# Editing a minibinder against tail assembly chaperone E/41/14-like protein

The target is tail assembly chaperone E/41/14-like protein.

Target sequence: MANLLKGEVPLILSDKREFTLVFDMDALIEAEGVYRKPMHVMAADASAGFMGATRAMLFGALQAHHPGVSLKDVSEMLKGDTLAITEALTKALDQSMPPPAKASAGGKAAVAPRPGRTSGANGAKRSSTRTASGG

Starting binder: SNFYYVDKKEWDDFEIDFAKEGLTARAKIFAKDGNMSSIKNVQEVWVHKDKVYFIAKDKNGELELYELPLKDHYFLIRMSNGESVVLPPPEDQ

The predicted pose of the binder on its target:
């Protein structure tokens, strides 16, 4: 059984095979060794749907509990279970990334420095230099 | 899902108040030195004077402020509606 205190996440494939994912520093090193790009690039690429990045991250996340799984095996897993894999990888990465140190809490959080522009009329404001390809 | 990339020239105007839009967000933060962190239940994000600020709620619903440098940090922010924001853009990737 996956242990959440260790950042372990279960992955169950459509053929009922069970895996335990953990995305610790060793998993990151293994994934970067496969993908040959920094983790932030790989994470962004995986989020954008680049299957090479997803494969590398899954490979890395499998090594702690499943060291015998090859890249070819991971490629085969992705052919039928991409959604389940993506969801499990997201959880594993999130559980392996502790929160940063807080700057403040409570009422003092509301007085943090802000941009000089008015934000009260609009609840959300985003800047983009390009349109997303999917729409 | 859609991805929105924020150019460095536009950072001083960048802010999103997720709570006012009825949304929440999660942020993944990747430092050049290899440090990785995440913030759950993000209510608001903005950039000011080379820093990124997050207001989030902890598990008890209390507000928390996070202050992180823009320099040598990459932020991937996923909203509850499935959209994502990337700071800084991977323009040289």
């Amino acid at each position: 059984m996956a242990n959440l205190l260790k950042g372990e996440v279960p992955l169950i494939l459509s053929d009922k095979r069970e895996f335990t994912l953990v995305f610790d520093m060793d998993a990151l090193i293994e994934a970067e060794g496969v993908y040959r790009k920094p983790m932030h690039v790989m994470a962004a690429d995986a989020s954008a749907g680049f299957m090479g990045a997803t494969r590398a991250m899954l490979f890395g996340a499998l090594q702690a509990h499943h060291p015998g799984v090859s890249l070819k095996d991971v490629s085969e897993m992705l052919k039928g279970d991409t959604l389940a894999i993506t969801e499990a990888l997201t959880k594993a990465l999130d559980q392996s990334m502790p929160p940063p140190a807080k700057a403040s809490a409570g009422g003092k959080a509301a007085v943090a420095p802000r941009p000089g522009r008015t934000s009260g009329a609009n609840g959300a404001k985003r800047s983009s230099t390009r349109t997303a390809s999917g729409g | 899902s859609n991805f929105y990339y924020v150019d460095k020239k536009e950072w001083d105007d960048f802010e999103i108040d997720f709570a006012k839009e009825g949304l929440t967000a999660r942020a993944k933060i990747f430092a050049k030195d290899g440090n990785m962190s995440s913030i759950k239940n993000v209510q608001e994000v903005w950039v000011h004077k080379d820093k990124v600020y997050f207001i989030a709620k902890d598990k008890n619903g209390e507000l928390e402020l996070y202050e992180l440098p823009l320099k040598d940090h990459y932020f991937l922010i996923r909203m509850s509606n499935g959209e994502s924001v990337v700071l800084p853009p991977p323009e040289d990737q």

Every structure and binding effect described here is computed, not measured.

## Glutamine in place of Glu15, asparagine in place of Phe30, leucine in place of Gln93

Binder Glu15 pairs backbones with target Lys125, and binder Phe30 rests against target Met39, His40, Ala43 and Met97. Binder Gln93 has no steady partner. The predicted effect of these edits is much weaker binding than the starting design's.

No reliable pose emerges. Losing a ring from a largely nonpolar patch is a plausible cause, though that edit is not isolated.

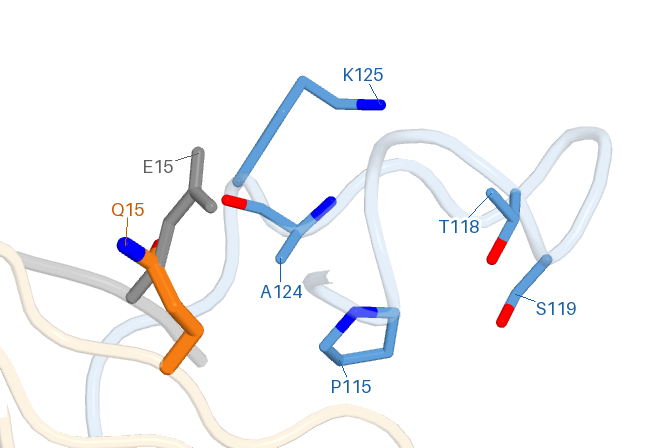
Glutamine (orange) in place of Glu15 (gray), with target Ala124 and Lys125 (blue). Only one of the repeated predictions is pictured each time, with dashes for its possible hydrogen bonds; only those that persist from model to model count as bonds in the text.

## Aspartate in place of Glu15, lysine in place of Glu67, phenylalanine in place of Leu76

Binder Glu15 meets target Lys125, while binder Glu67 and Leu76 graze target Ala103 and Ala43, respectively. This variant is predicted to underperform the running best, still the starting design.

Binder Phe76 reaches target Ala44 and Ser47, but binder Asp15 only brushes target Arg117. The binder shifts and loses contact with target Thr129, so lost backbone pairing may outweigh the added packing.

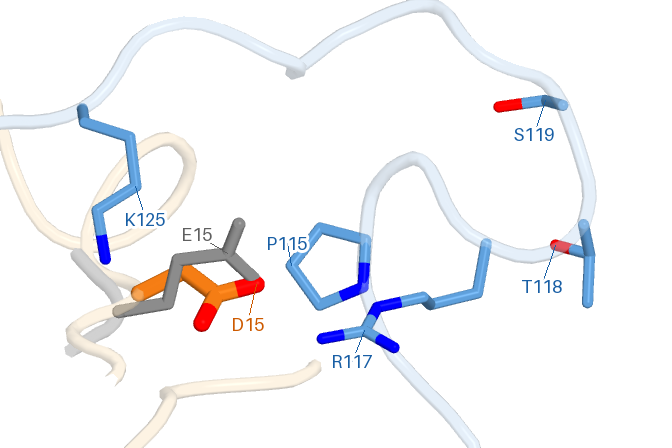
Aspartate in place of Glu15, with target Arg117 and Lys125.

## Leucine in place of Ile16, isoleucine in place of Phe30, aspartate in place of Glu64

Binder Ile16 touches target Arg126, binder Phe30 covers the patch around target Met39, and binder Glu64 forms a salt bridge with target Lys102. In this variant, the binder's predicted hold is far weaker.

The binder cannot be placed confidently. Both replacements of its Phe30 share this result, suggesting that the patch needs a broad aromatic ring, although other edits accompany each.

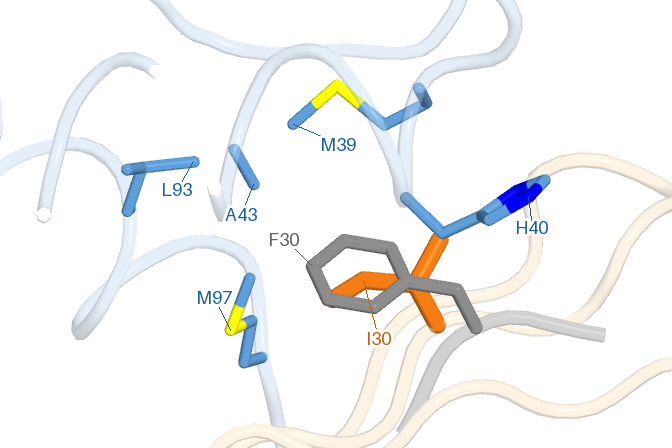
Isoleucine in place of Phe30, with target Met39, His40, Ala43 and Met97.

## Arginine in place of Glu15

Glu15, on the binder's second strand, lies against target Lys125. With the running best as the baseline, arginine raises predicted affinity and is carried forward.

Binder Arg15 lies against target Arg114, a meeting of like charges that hardly explains the gain. The shifted pose may: binder Phe3 now pairs backbones with target Ser127, and binder Tyr4 engages target Lys125 and Arg126, though contact with target Thr129 is lost.

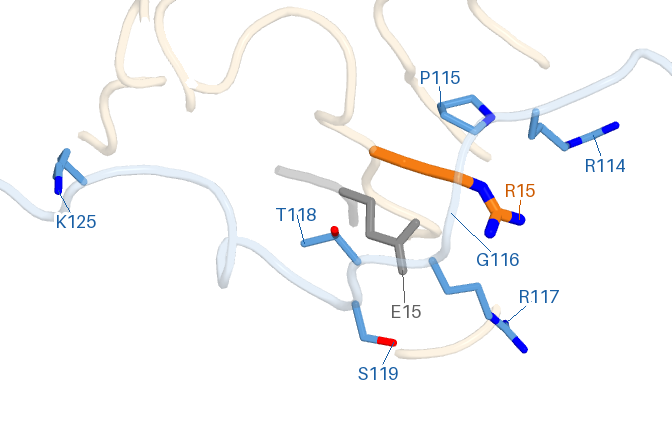
Arginine in place of Glu15, with target Arg114 and Lys125.

## Isoleucine in place of Phe3, leucine in place of Glu21, glutamate in place of Pro88

Binder Phe3 contacts target Ala48 and Ser127, binder Glu21 grazes target Gly120, and binder Pro88 has no steady partner. As modeled, these edits appear to enhance binding, and all three are kept.

In a shifted pose, binder Ile3 meets target Ala44 and Ala48, and binder Ser1 also reaches the latter. A compact aliphatic group may suit these helical alanines, but the two loop edits could contribute without touching the target.

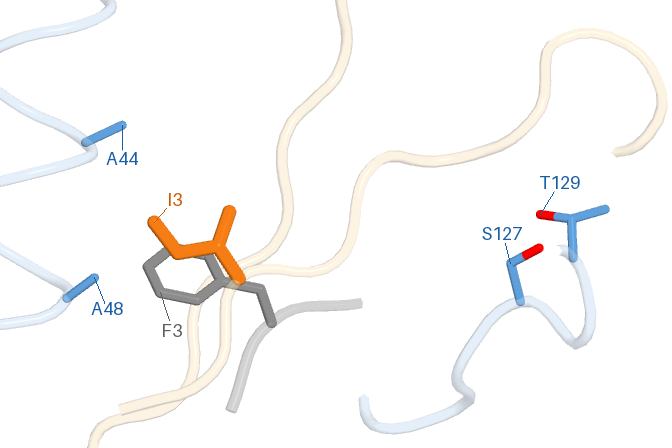
Isoleucine in place of Phe3, with target Ala44 and Ala48.

## Isoleucine in place of Ser37, tyrosine in place of Ile55, glutamate in place of Ser84

Binder Ser37 and Ile55 rest on target Pro100 and Ala109, respectively, while binder Ser84 skims target Ser47. The expected effect is that binding gets much weaker.

No dependable pose results. Larger side chains may crowd the target's path across the binder's strands.

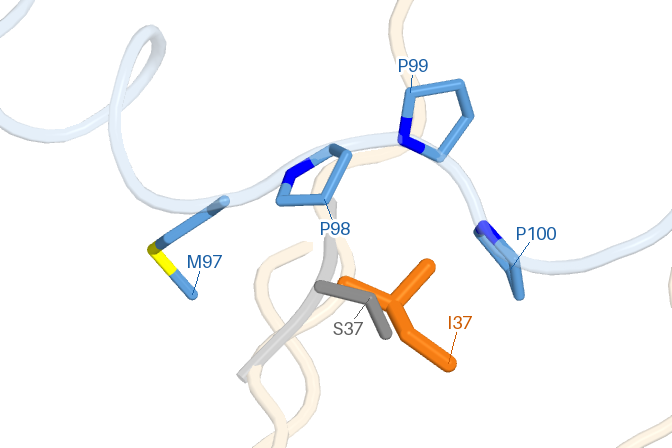
Isoleucine in place of Ser37, laid onto the earlier pose, with target Pro98 to Pro100.

## Tyrosine in place of Phe14, tyrosine in place of Lys20, methionine in place of Glu44

Binder Phe14 brushes target Pro115, binder Lys20 lacks a steady contact, and binder Glu44 forms a salt bridge with target Arg114. The binder carrying these edits underperforms the running best in predicted binding.

None of the new residues holds a contact, and binder Trp46 loses its hydrogen bond to target Pro113. Neutral methionine cannot replace the salt bridge, which probably loosens this target loop.

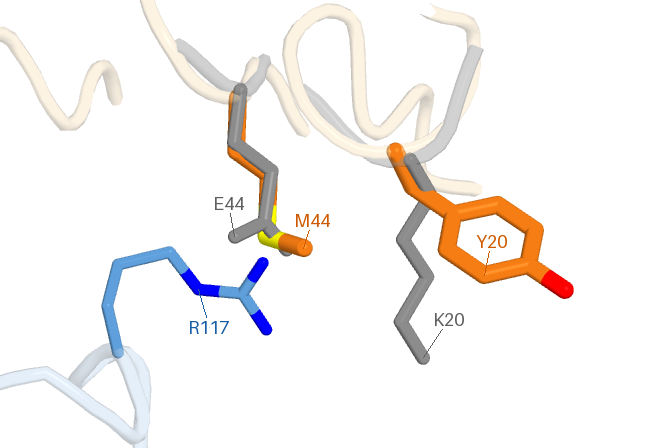
Methionine in place of Glu44 and tyrosine in place of Lys20, with the old binder laid onto the new pose and target Arg117 drawn.

## Arginine in place of Lys28, isoleucine in place of Val47, lysine in place of Met79

Binder Lys28 lies along target Leu93 and Met97 and pairs with target Asp94. Binder Val47 grazes target Pro115, and binder Met79 has no steady partner. In this variant, the computed hold is stronger, making it the running best.

All three positions keep their contact patterns, leaving the gain unexplained. Arginine's broader charged group might suit target Asp94 better.

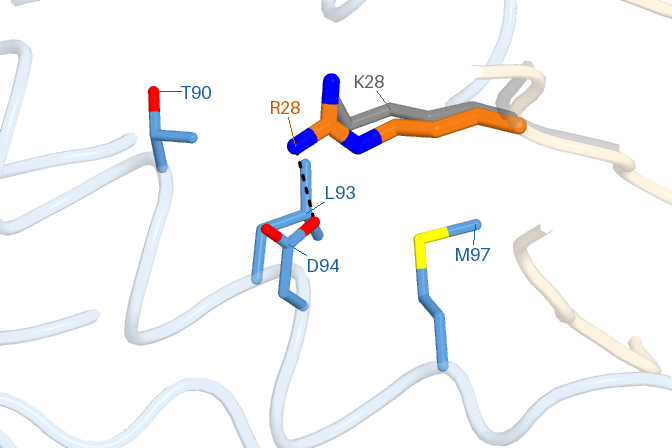
Arginine in place of Lys28, with target Leu93, Asp94 and Met97.

## Aspartate in place of Glu64

Glu64, on the binder's seventh strand, pairs with target Lys102. Against the running best, aspartate keeps predicted affinity near baseline and is not adopted.

Packing and salt bridge both persist, suggesting that a shorter acid suffices. This edit alone is therefore unlikely to explain the earlier loss with isoleucine in place of Phe30.

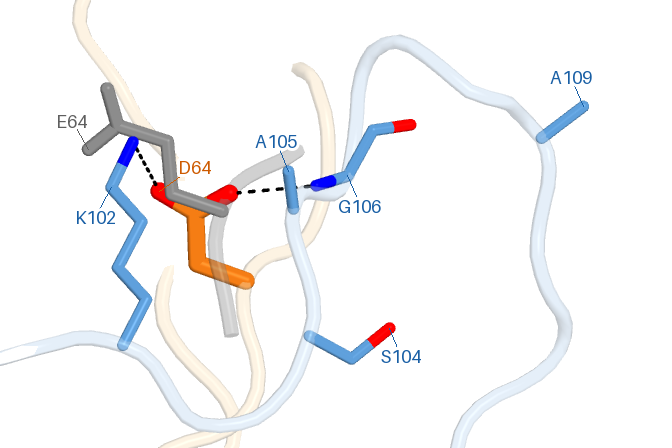
Aspartate in place of Glu64, with target Lys102.

## Leucine in place of Phe14, histidine in place of Ser37, valine in place of Glu44

Binder Phe14 skims target Pro115 and Ser119, while binder Ser37 and Glu44 engage target Pro100 and Arg114, respectively. The modeled combination appears to impair binding severely.

Binder His37 adds a hydrogen bond to the backbone of target Pro98, but binder Val44 forms no salt bridge. The pose shifts and backbone bonds to target Ser104 and Gly106 vanish, losses that probably outweigh the addition.

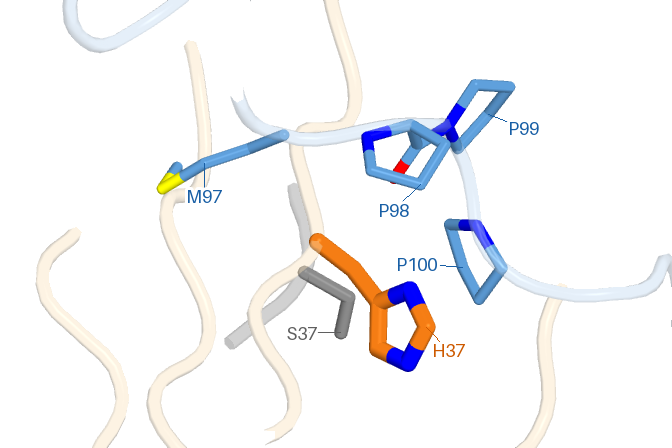
Histidine in place of Ser37, with target Pro98 and Pro100.

## Histidine in place of Arg26, alanine in place of Arg28, arginine in place of Glu88

Both binder arginines form salt bridges with target Asp94, while binder Glu88 has no steady partner. The predicted effect is weaker binding.

Binder His26 scarcely reaches target Asp94, and binder Ala28 keeps target Met97 but loses Leu93. Leaving the target's acid without either salt bridge is the likely cost.

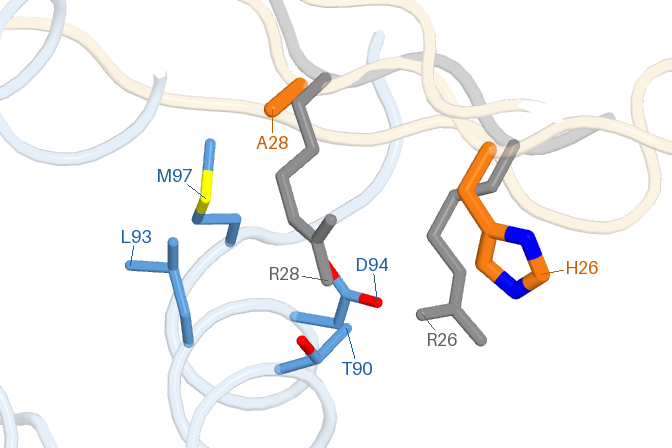
Alanine in place of Arg28 and histidine in place of Arg26, with target Leu93, Asp94 and Met97.

## Aspartate in place of Phe14, valine in place of Met36, phenylalanine in place of Ser38

Binder Phe14 brushes target Pro115 and Ser119, binder Met36 touches target Met97, and binder Ser38 hydrogen-bonds to the backbone of target Met97 and Pro98. This variant falls far below the running best in predicted binding.

Its pose is unresolved. Phenylalanine lacks serine's hydroxyl and may obstruct the close backbone pairing, though the other edits could share responsibility.

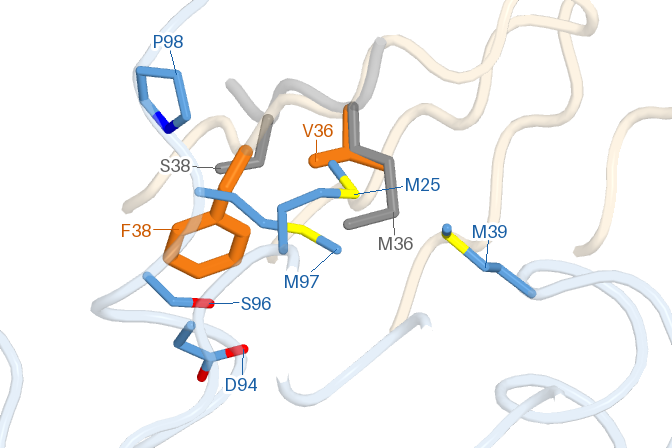
Phenylalanine in place of Ser38 and valine in place of Met36, with target Met97 and Pro98.

## Glutamate in place of Lys8

Lys8 sits in a binder loop without lasting target contact. In the glutamate variant, the predicted hold is essentially unchanged, and the running best stands.

Glutamate also finds no partner, probably explaining why the charge reversal matters little.

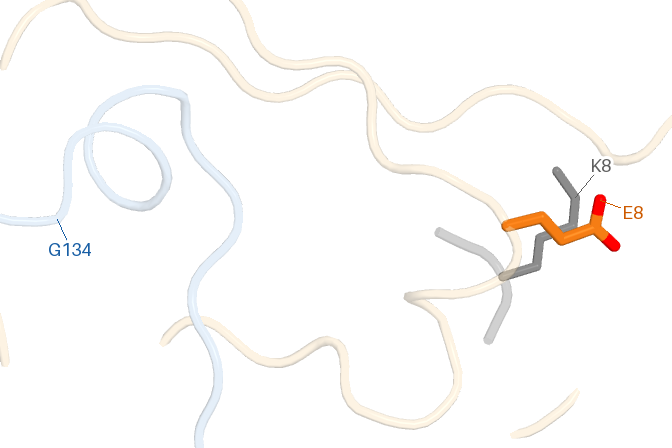
Glutamate in place of Lys8, with target Gly134.

## Valine in place of Ile39, phenylalanine in place of Leu63, aspartate in place of Glu88

Binder Ile39 touches target Pro100, binder Leu63 meets target Ala110 and pairs backbones with target Gly106, and binder Glu88 is unpartnered. Relative to the running best, these edits keep computed affinity about level and are not retained.

Their contacts survive a shift in pose, suggesting that both nonpolar sites tolerate some change in size.

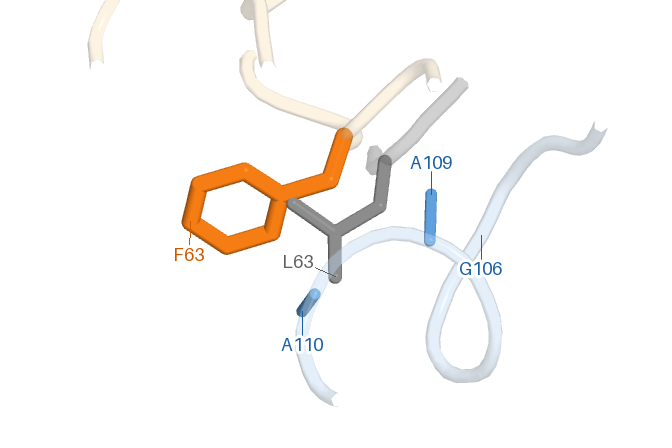
Phenylalanine in place of Leu63, with target Gly106 and Ala110.

## Phenylalanine in place of Ser1, serine in place of Glu44, threonine in place of Leu63

Binder Ser1, Glu44 and Leu63 lie against target Ala48, Arg114 and Ala110, respectively. What is modeled here appears to impair binding.

Binder Phe1 adds contact with target Gly49, but binder Ser44 and Thr63 disengage. Every variant lacking binder Glu44 fares worse, implicating its salt bridge, although none changes it alone.

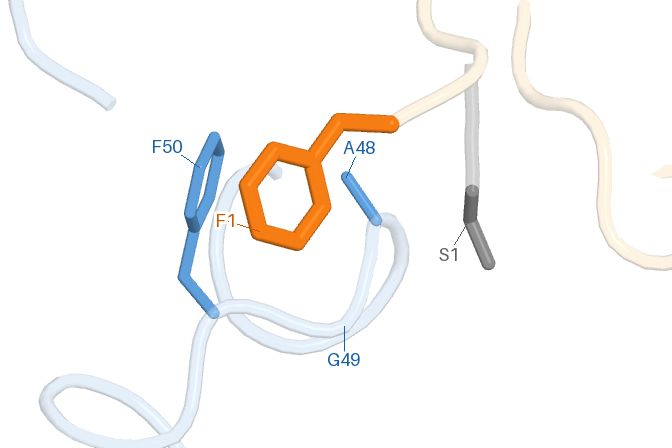
Phenylalanine in place of Ser1, with the old binder laid onto the new pose beside target Ala48 and Gly49.

## Threonine in place of Ser1

The binder's terminal Ser1 rests against target Ala48. Binding is expected to get neither stronger nor weaker, so serine stays.

Threonine only grazes that alanine, suggesting that this contact contributes little.

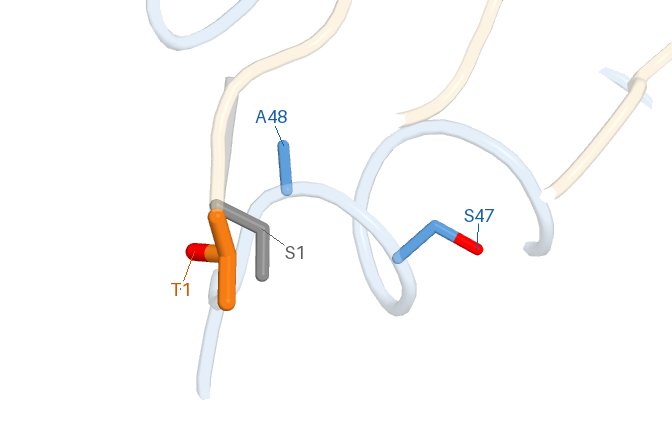
Threonine in place of Ser1, with target Ser47 and Ala48.

## Arginine in place of Ile47

Ile47, on the binder's fifth strand, just reaches target Pro115. The binder carrying arginine roughly matches the running best in predicted binding, and isoleucine stays.

Binder Arg47 remains peripheral. Gains elsewhere, including a hydrogen bond to target His40, may offset lost packing on target Ala43 and Asp94.

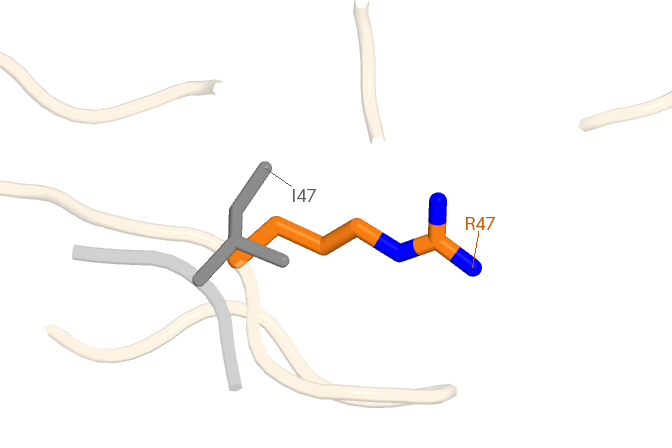
Arginine in place of Ile47, with no target residue near enough to draw.

## The overall best design

The best design carries arginine in place of Glu15 and Lys28, isoleucine in place of Phe3 and Val47, leucine in place of Glu21, lysine in place of Met79, and glutamate in place of Pro88. Its interface is confidently modeled, and it is predicted to bind far better than the start.

Final binder: SNIYYVDKKEWDDFRIDFAKLGLTARARIFAKDGNMSSIKNVQEVWIHKDKVYFIAKDKNGELELYELPLKDHYFLIRKSNGESVVLEPPEDQ

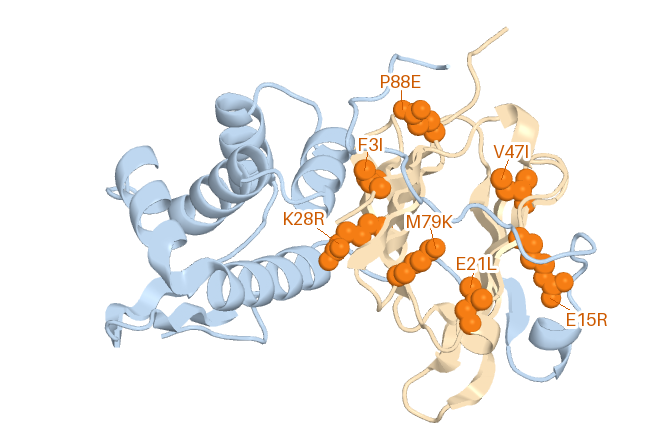
The final complex, with the target pale blue, the binder pale orange and the changed side chains as orange spheres.

## What this target wants

The predictions favor binder strands that pair with the target's backbone: binder Ser38 with target Met97 and Pro98, and binder Leu63 and Leu65 with target Ala103, Ser104 and Gly106. Small residues appear preferable at binder positions 37 and 38.

They also favor matched charges: binder Glu44 for target Arg114, binder Arg26 and Arg28 for target Asp94, and either acid at binder position 64 for target Lys102. Binder Arg15 is the exception, favored despite neighboring a like charge.

For packing, the favored design sets binder Phe30 against target Met39, His40, Ala43 and Met97, and binder Ile3 against target Ala44 and Ala48. Binder Trp46 and Tyr66, never varied, cover the target's proline-rich loops.

The predictions argue against removing the ring at binder position 30, neutralizing 44, stripping the charges from 26 and 28, or adding bulk at 37 and 38. Each of these cautions is inferred from variants with several edits.